# Tuning a nanobody against a receiver domain

The starting design is a nanobody modelled with all three binding loops against its target, a cyclic-phosphate processing Receiver domain-containing protein. Every structure and binding call here comes from prediction, and none has been measured.

Target sequence: MELTKRLLFLDEIRYPIEAHHYTKQDIFLRKDWHIVRNYEQFVSRILEKGLPEMISFDHDLADEHYLNPDSQEFVEKTGYDCAKWLVEYCMDNYLDLPKFYCHSMNPVGKENIESLLKNFKNY

Starting nanobody: QVQLVESGGGLVQPGGSLRLSCAASRSSSRIVYVGWYRQAPGKERESVASHRFLSPPKYADSVKGRFTISRDNAKNTVYLQMNSLKPEDTAVYYCTTRALRERELSWGQGTQVTVSS

Here is the predicted structure of the unmutated complex.
């Protein structure tokens, strides 16, 4: 029987244990975290496996695939963009949000992600 | 079983203003789409204004700059502010919503707006 990865951790470089050190959240000690490093991996994981039990977000992903001064296709994607995609996915599929946390050390990014998700959850 | 009750309609002179309200009595599911439609005598029902969560509001060309859709989540109420009203705005106005878990729109019974001298 394979161990199911029920939790999703979005962070460019860190592991859940590192987030435990500064957040003090014991949830990061669980062994069933799947780690995604950018927007594309975040979206692909959810499309392939469905919604996880919980998602923990970082904001700063440094996704170079989307850097461009052009008007349309080349925009840096952040954890906020992942959160926006998640909300639209839930709306389009008639689903409630999973549990969520934001482990970002970027205070503005953290507030933006938390405000979006909390506003949708309570909306 | 969402119930929607529109209010705020009435008779107004050209150039006047009205604010329509739509109270939703349902408390169980998150409303992710709100909209206003209207139907004038002899015409098909048309979208006037709508707002989907995370998207900018959309407006029919005939009302852009004059009408504003808004929402008060604490009161579970949707509004349509109608300014610079014209006789062609005369219609029954319907509120509509979609809850997160529902595929279909819920509709109110409508409120009459008449713009006449």
């Amino acid at each position: 029987m394979e161990l199911t990865k029920r939790l999703l951790f979005l962070d460019e470089i860190r592991y859940p244990i590192e987030a435990h050190h500064y957040t003090k959240q014991d949830i990061f000690l669980r062994k069933d975290w799947h780690i995604v490093r950018n927007y594309e991996q975040f979206v692909s994981r959810i499309l392939e496996k469905g919604l996880p039990e919980m998602i923990s977000f970082d904001h700063d992903l440094a996704d170079e695939h989307y850097l461009n001064p052009d008007s349309q296709e080349f925009v840096e994607k952040t954890g906020y963009d992942c959160a926006k995609w998640l909300v639209e996915y839930c709306m389009d599929n008639y689903l409630d949000l999973p549990k969520f946390y934001c482990h970002s050390m970027n205070p503005v990014g953290k507030e933006n992600i938390e405000s979006l998700l909390k506003n949708f959850k309570n909306y | 079983q969402v119930q929607l009750v529109e209010s705020g309609g009435g008779l107004v002179q050209p150039g006047g203003s009205l604010r329509l309200s739509c109270a939703a009595s349902r408390s169980s599911s998150r409303i992710v789409y709100v909209g206003w439609y209207r139907q004038a005598p002899g015409k098909e029902r048309e979208s006037v204004a709508s707002h989907r969560f995370l998207s900018p509001p959309k407006y029919a060309d005939s009302v852009k700059g004059r009408f504003t859709i808004s929402r008060d989540n604490a009161k579970n109420t949707v509004y349509l502010q109608m300014n610079s009203l014209k006789p062609e705005d005369t219609a029954v106005y319907y509120c509509t919503t979609r809850a997160l878990r529902e595929r279909e729109l819920s509709w109110g019974q409508g409120t009459q707006v008449t713009v006449s001298s």

Numbering runs sequentially along each chain, without an antibody scheme. The nanobody's CDR1 lies by the target's tail, which ends at Y123. CDR2 rests on two helices, around target V87 and F120, and CDR3 reaches the loop holding target Y94 to D96. Each variant is built on the best design so far, called the reference, and compared with it.

## The loops and their edges

Y33 in the binder's CDR1 has no steady contact with the target. Is Y33E likely to make the binder stickier? No, binding is likely unchanged, and the mutation is left behind. The glutamate finds no partner either, although binder R30 stops resting on target N122 and Y123.

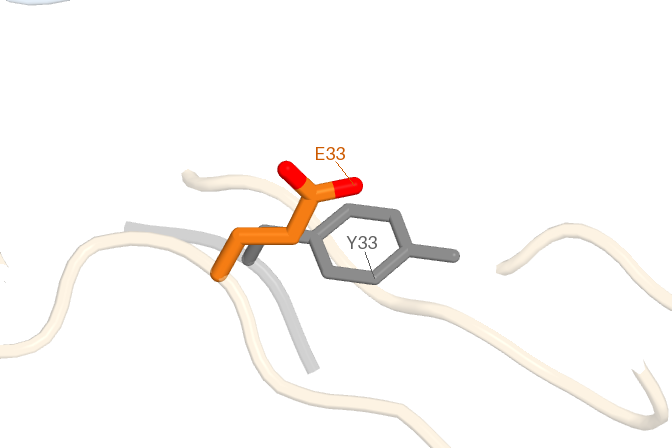
Y33E, with the old side chain gray and the new one orange; target residues, blue in these close-ups, are too distant to appear here. Each close-up shows one of several predicted models, with close polar atoms joined by dashes; the discussion ignores those that don't recur across predictions.

Binder L54 in CDR2 sits against target K84, V87 and L116, while binder L100 in CDR3 touches target M91, L95, D96 and F120. What would you expect from L54I+L100T? Expect much weaker binding, with no reliable placement on the target. Both replacements branch close to the backbone, and threonine is also shorter and more polar. Either could spoil a leucine's fit.

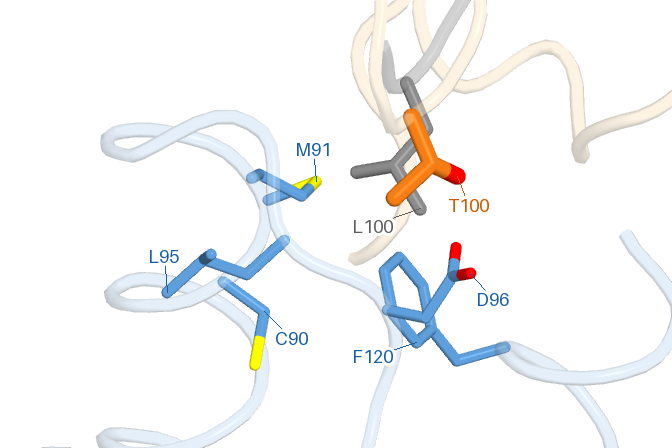
L100T beside target M91, L95, D96 and F120.

Binder R30 in CDR1 hydrogen-bonds to the backbone of target K121 and lies along K121 to Y123. Binder R98 in CDR3 bonds to target M91's backbone and leans on Y94. Gain, loss or no change from R30L+R98W? A large predicted loss, leaving the binding position uncertain. Leucine's side chain cannot hydrogen-bond and tryptophan is bulky and rigid, so both backbone grips may be at risk.

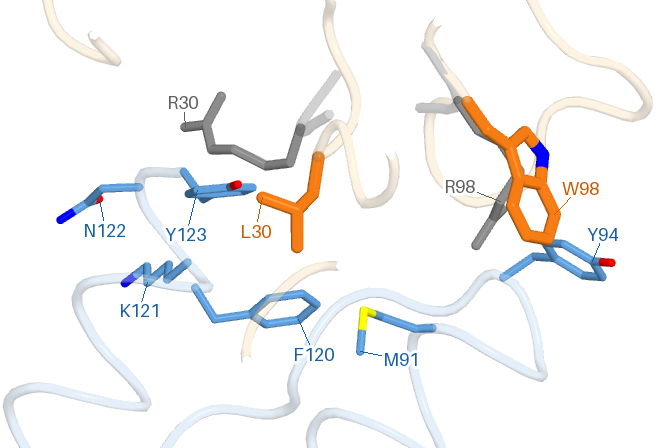
R30L+R98W overlaid on the reference pose, near target M91, Y94 and K121 to Y123.

Neither S28 in the binder's CDR1 nor P57 in its CDR2 touches the target consistently. Does S28D+P57E make a better or a worse binder? A better one in the model, and it becomes the reference. Neither acid makes a steady contact, and binder R30 loses touch with target N122, so the contacts do not explain the gain. Altered charge or loop shape might.

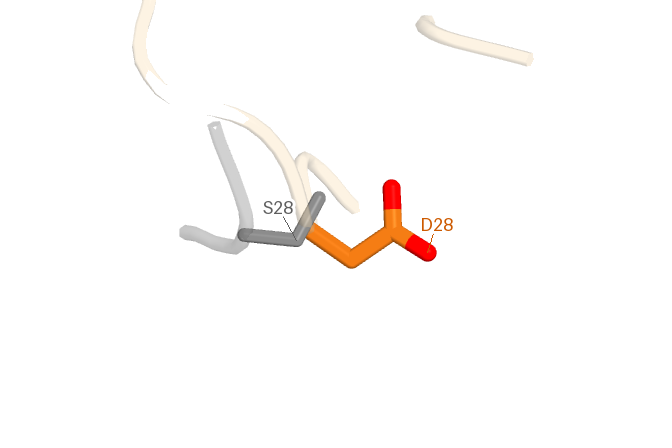
S28D, with no target residue close enough to draw.

## The hydrophobic patch and its neighbors

Binder F53 in CDR2 spreads across target V87, M91, N119, F120 and Y123, and binder L100 meets M91 and F120 too. Is binding stronger or weaker with F53I+L100V? Far weaker, the model predicts, and no convincing complex emerges. Both replacements are hydrophobic but smaller, which suggests that this patch needs size and shape as well as grease.

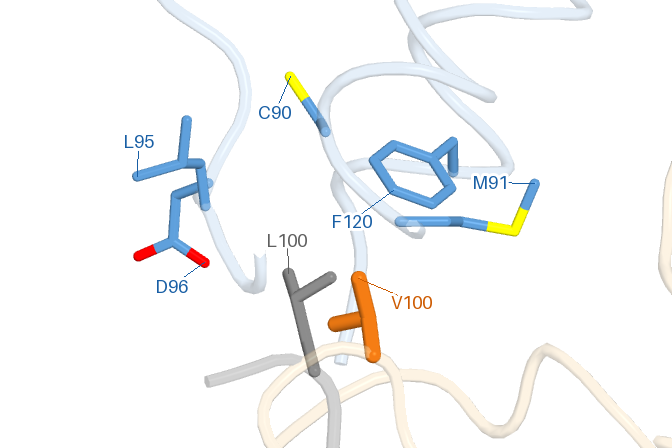
L100V among target M91, L95, D96 and F120.

A99 in the binder's CDR3 makes no lasting contact with the target. Is A99R tolerated without loss of affinity? No, predicted affinity falls. The arginine gains no steady partner, and binder R30 loses a hydrogen bond it makes in the reference, to target F120's backbone. The added bulk or positive charge may disturb the loops indirectly.

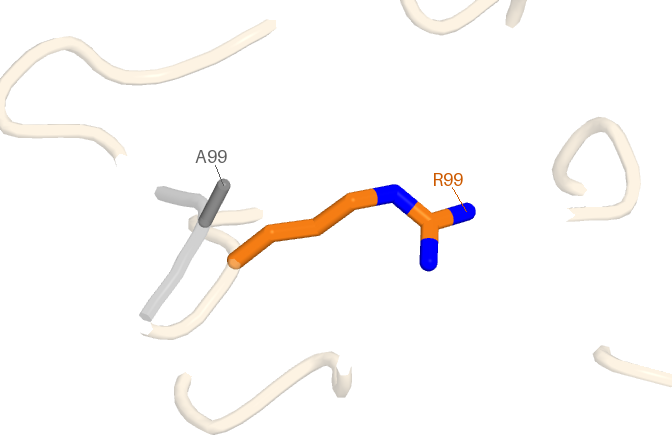
A99R, with no target residue within drawing range.

In the reference, binder R52 in CDR2 forms salt bridges with target E88 and D92 and rests on M91. Binder L100 still meets target M91, L95, D96 and F120. Is R52P+L100T likely to be stickier? No, likely far less sticky, and the model cannot settle on a pose. Proline removes the charge that suits those acids and constrains the backbone. However, L100T appeared in an earlier loss, so R52P cannot take the blame alone.

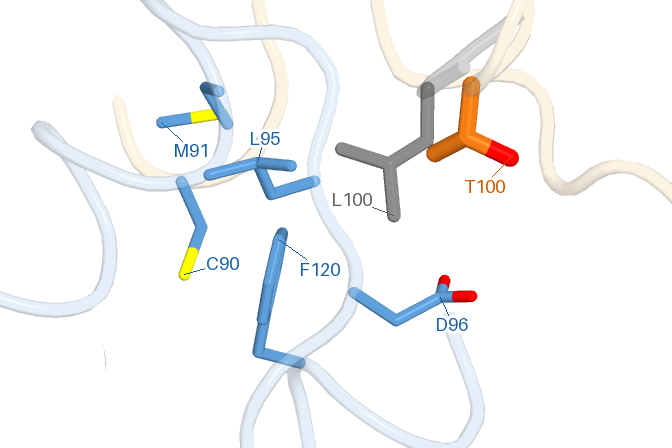
L100T overlaid on the reference pose, by target M91, L95, D96 and F120.

## The target's tail and acidic side chains

Binder R30 now forms a salt bridge with target D96, lies against K121 and bonds to the backbones of F120 and K121. What should we expect from R30N? Stronger binding, probably, so this variant takes over as the reference. Asparagine keeps both backbone bonds and settles against target Y123. The salt bridge goes, as does binder L100's contact with D96. A compact amide seems to serve the tail well without needing a charge.

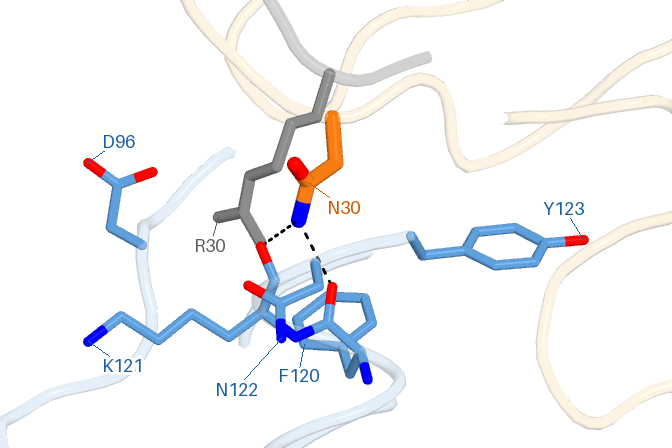
R30N near target D96 and F120 to Y123.

In the binder's CDR3, R101 rests on target D96 and pairs with its charge, while E102 only grazes target Y94. Is R101K+E102Y a gain, a loss or neither? The prediction is no change, and the reference stays. Lysine preserves the salt bridge, tyrosine likewise only brushes Y94, and binder N30 slips off target Y123. Either positive side chain appears able to partner D96.

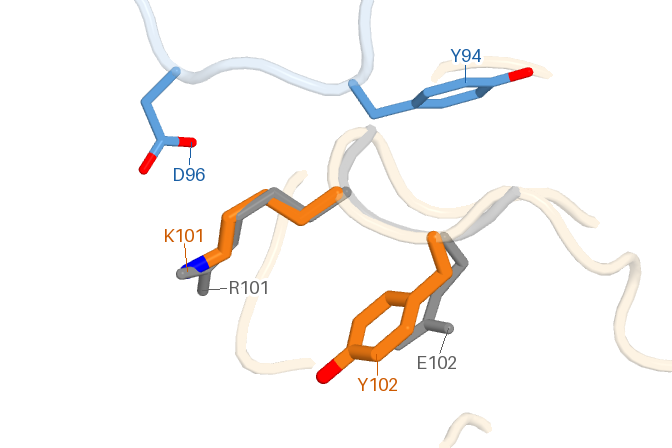
R101K+E102Y next to target Y94 and D96.

Binder N30 holds the backbone of target F120 and K121 and touches Y123, while binder R52 pairs with target E88 and D92. Would N30L+R52L leave us with a better or a worse binder? A much worse one, as computed, with no dependable docking position. Leucine can supply neither the side-chain hydrogen bonds nor the salt bridges. That is a plausible cause, though the two mutations cannot be separated.

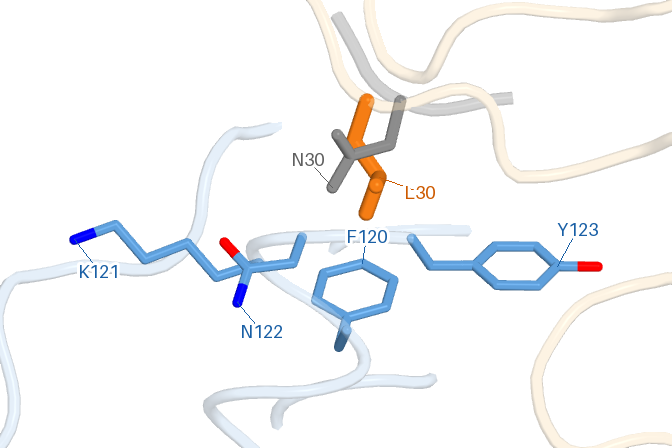
N30L beside target F120, K121, N122 and Y123.

## The helical face

Binder I31 in CDR1 makes only glancing contact with target Y123, and binder L54 nestles against target K84, V87 and L116. Which word fits binding with I31W+L54D, stronger or weaker? Weaker, by a wide predicted margin. Tryptophan still only skims Y123, and aspartate retains just a faint touch on L116. Binder N30 loses its K121 bond and Y123 contact, though binder L100 regains target D96. A short, charged side chain probably covers V87 and L116 poorly, but the tryptophan may contribute too.

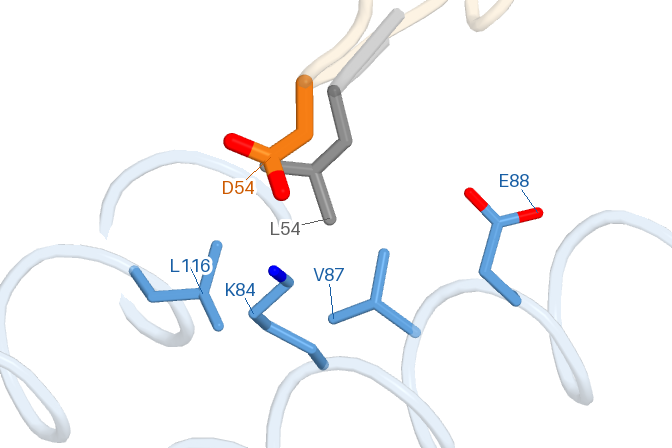
L54D facing target K84, V87, E88 and L116.

Binder N30 grips the target's tail at F120, K121 and Y123, and binder L54 covers target K84, V87 and L116. Can the design take N30Q+L54M without losing affinity? Yes, and predicted affinity improves greatly, making this the reference. Glutamine keeps the F120 backbone bond and the Y123 contact but gives up the K121 bond. Methionine keeps leucine's partners and adds target E88. Its flexible chain may follow the helical surface better, although neither mutation is tried alone.

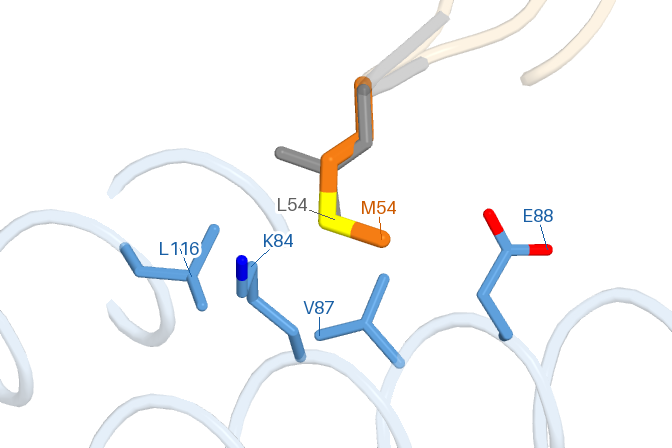
L54M with target K84, V87, E88 and L116.

## Around target M91 to D96

Binder L100 now sits against target M91, L95 and F120. Is L100E likely to help the nanobody stick? No, it is likely much less sticky, and its placement becomes unreliable. This single mutation ties the loss to position 100. Glutamate would bring a charge into a hydrophobic patch, close to the like charge of target D96.

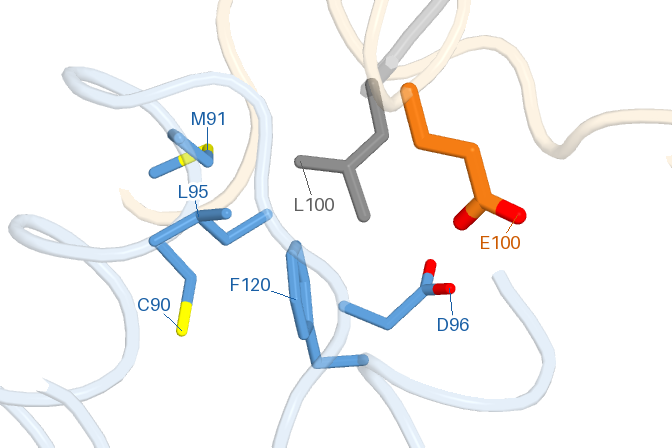
L100E overlaid on the reference pose, among target M91, L95, D96 and F120.

Binder F53 now spans target V87, L116, N119, F120 and Y123, and binder R103 in CDR3 lies on target Y94. What would you expect of F53V+R103G? Expect far weaker binding, with no well-defined complex. Valine covers much less than an aromatic ring, and glycine offers Y94 no side chain. Lost surface at either site could be responsible.

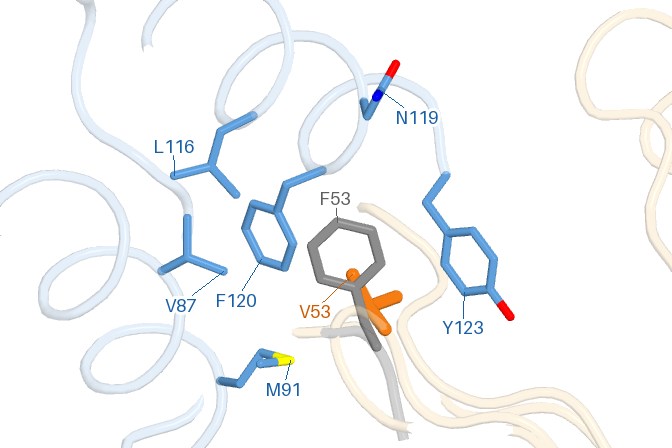
F53V near target V87, M91, L116, F120 and Y123.

Binder Q30 bonds to target F120's backbone and touches Y123, while binder L100 lies against target M91, L95 and F120. Does Q30S+L100Y bring a gain, a loss or no change? The model gives a large loss and no trustworthy pose. Serine may be too short to reach the tail, and tyrosine too large for leucine's space. Every variant replacing L100 has fared badly, hinting at a close fit.

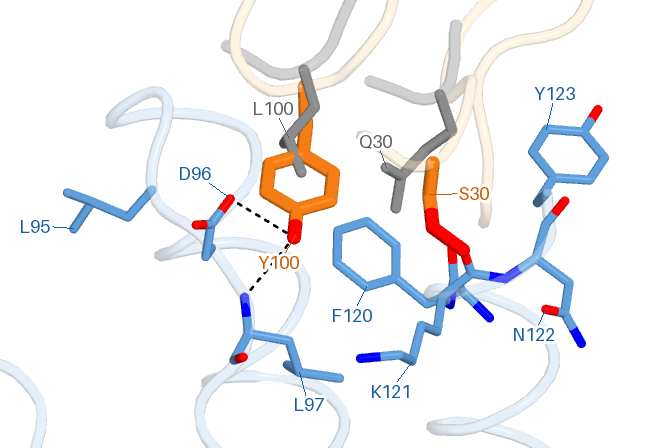
Q30S+L100Y overlaid on the reference pose, near target L95 to L97 and F120 to Y123.

Binder R101 makes its salt bridge with target D96, and binder R103 leans on target Y94. Is the R101A+R103L variant a better or a worse binder? It is predicted to be far worse, and where it would sit is unclear. Alanine cannot pair with D96 as arginine and lysine do, and leucine may lie less well on Y94's ring. Their separate costs are unknown.

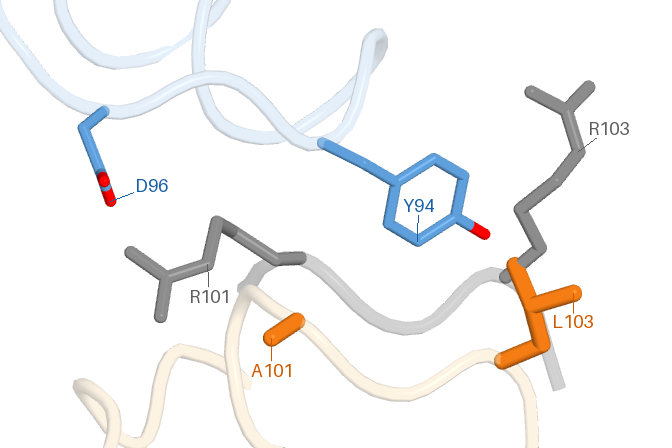
R101A+R103L beside target Y94 and D96.

## What this target wants

The best design carries S28D+R30Q+L54M+P57E. It has a confidently modelled interface and is predicted to bind far better than the start.

Final nanobody: QVQLVESGGGLVQPGGSLRLSCAASRSDSQIVYVGWYRQAPGKERESVASHRFMSPEKYADSVKGRFTISRDNAKNTVYLQMNSLKPEDTAVYYCTTRALRERELSWGQGTQVTVSS

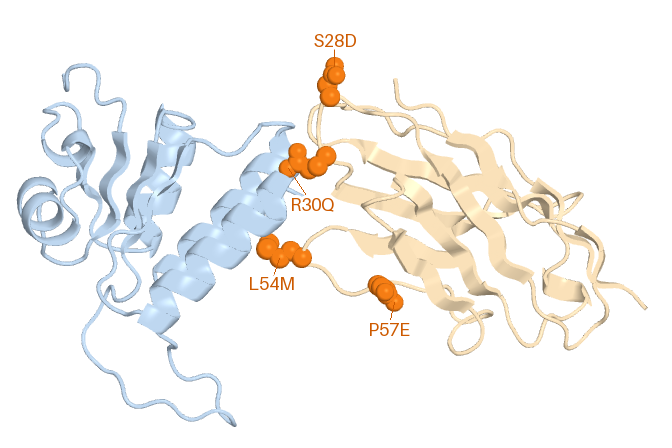
The final complex, with the target pale blue, the binder pale orange and side chains that differ from the start as orange spheres.

The predictions favor a well-fitted hydrophobic center: binder L100 on target M91, L95 and F120, an aromatic F53 between the helices, and methionine at binder 54 over target V87 and L116. Binder V32 adds cover on M91 and F120.

Around that center, they favor an amide at binder 30 to hydrogen-bond with the tail's backbone, R52 facing target E88 and D92, and arginine or lysine at binder 101 for target D96. Binder R98 and R103 rest on target Y94, with R98 also holding M91's backbone, while binder H51 and framework R71 meet target Y123. The acids at binder 28 and 57 help as a pair, for unclear reasons.

The clearest things to avoid are glutamate at binder 100 and arginine at 99, each predicted to weaken binding on its own. Paired mutations also argue, less directly, against shrinking F53, resizing L100, putting aspartate at 54, or replacing the binder's polar anchors with nonpolar side chains.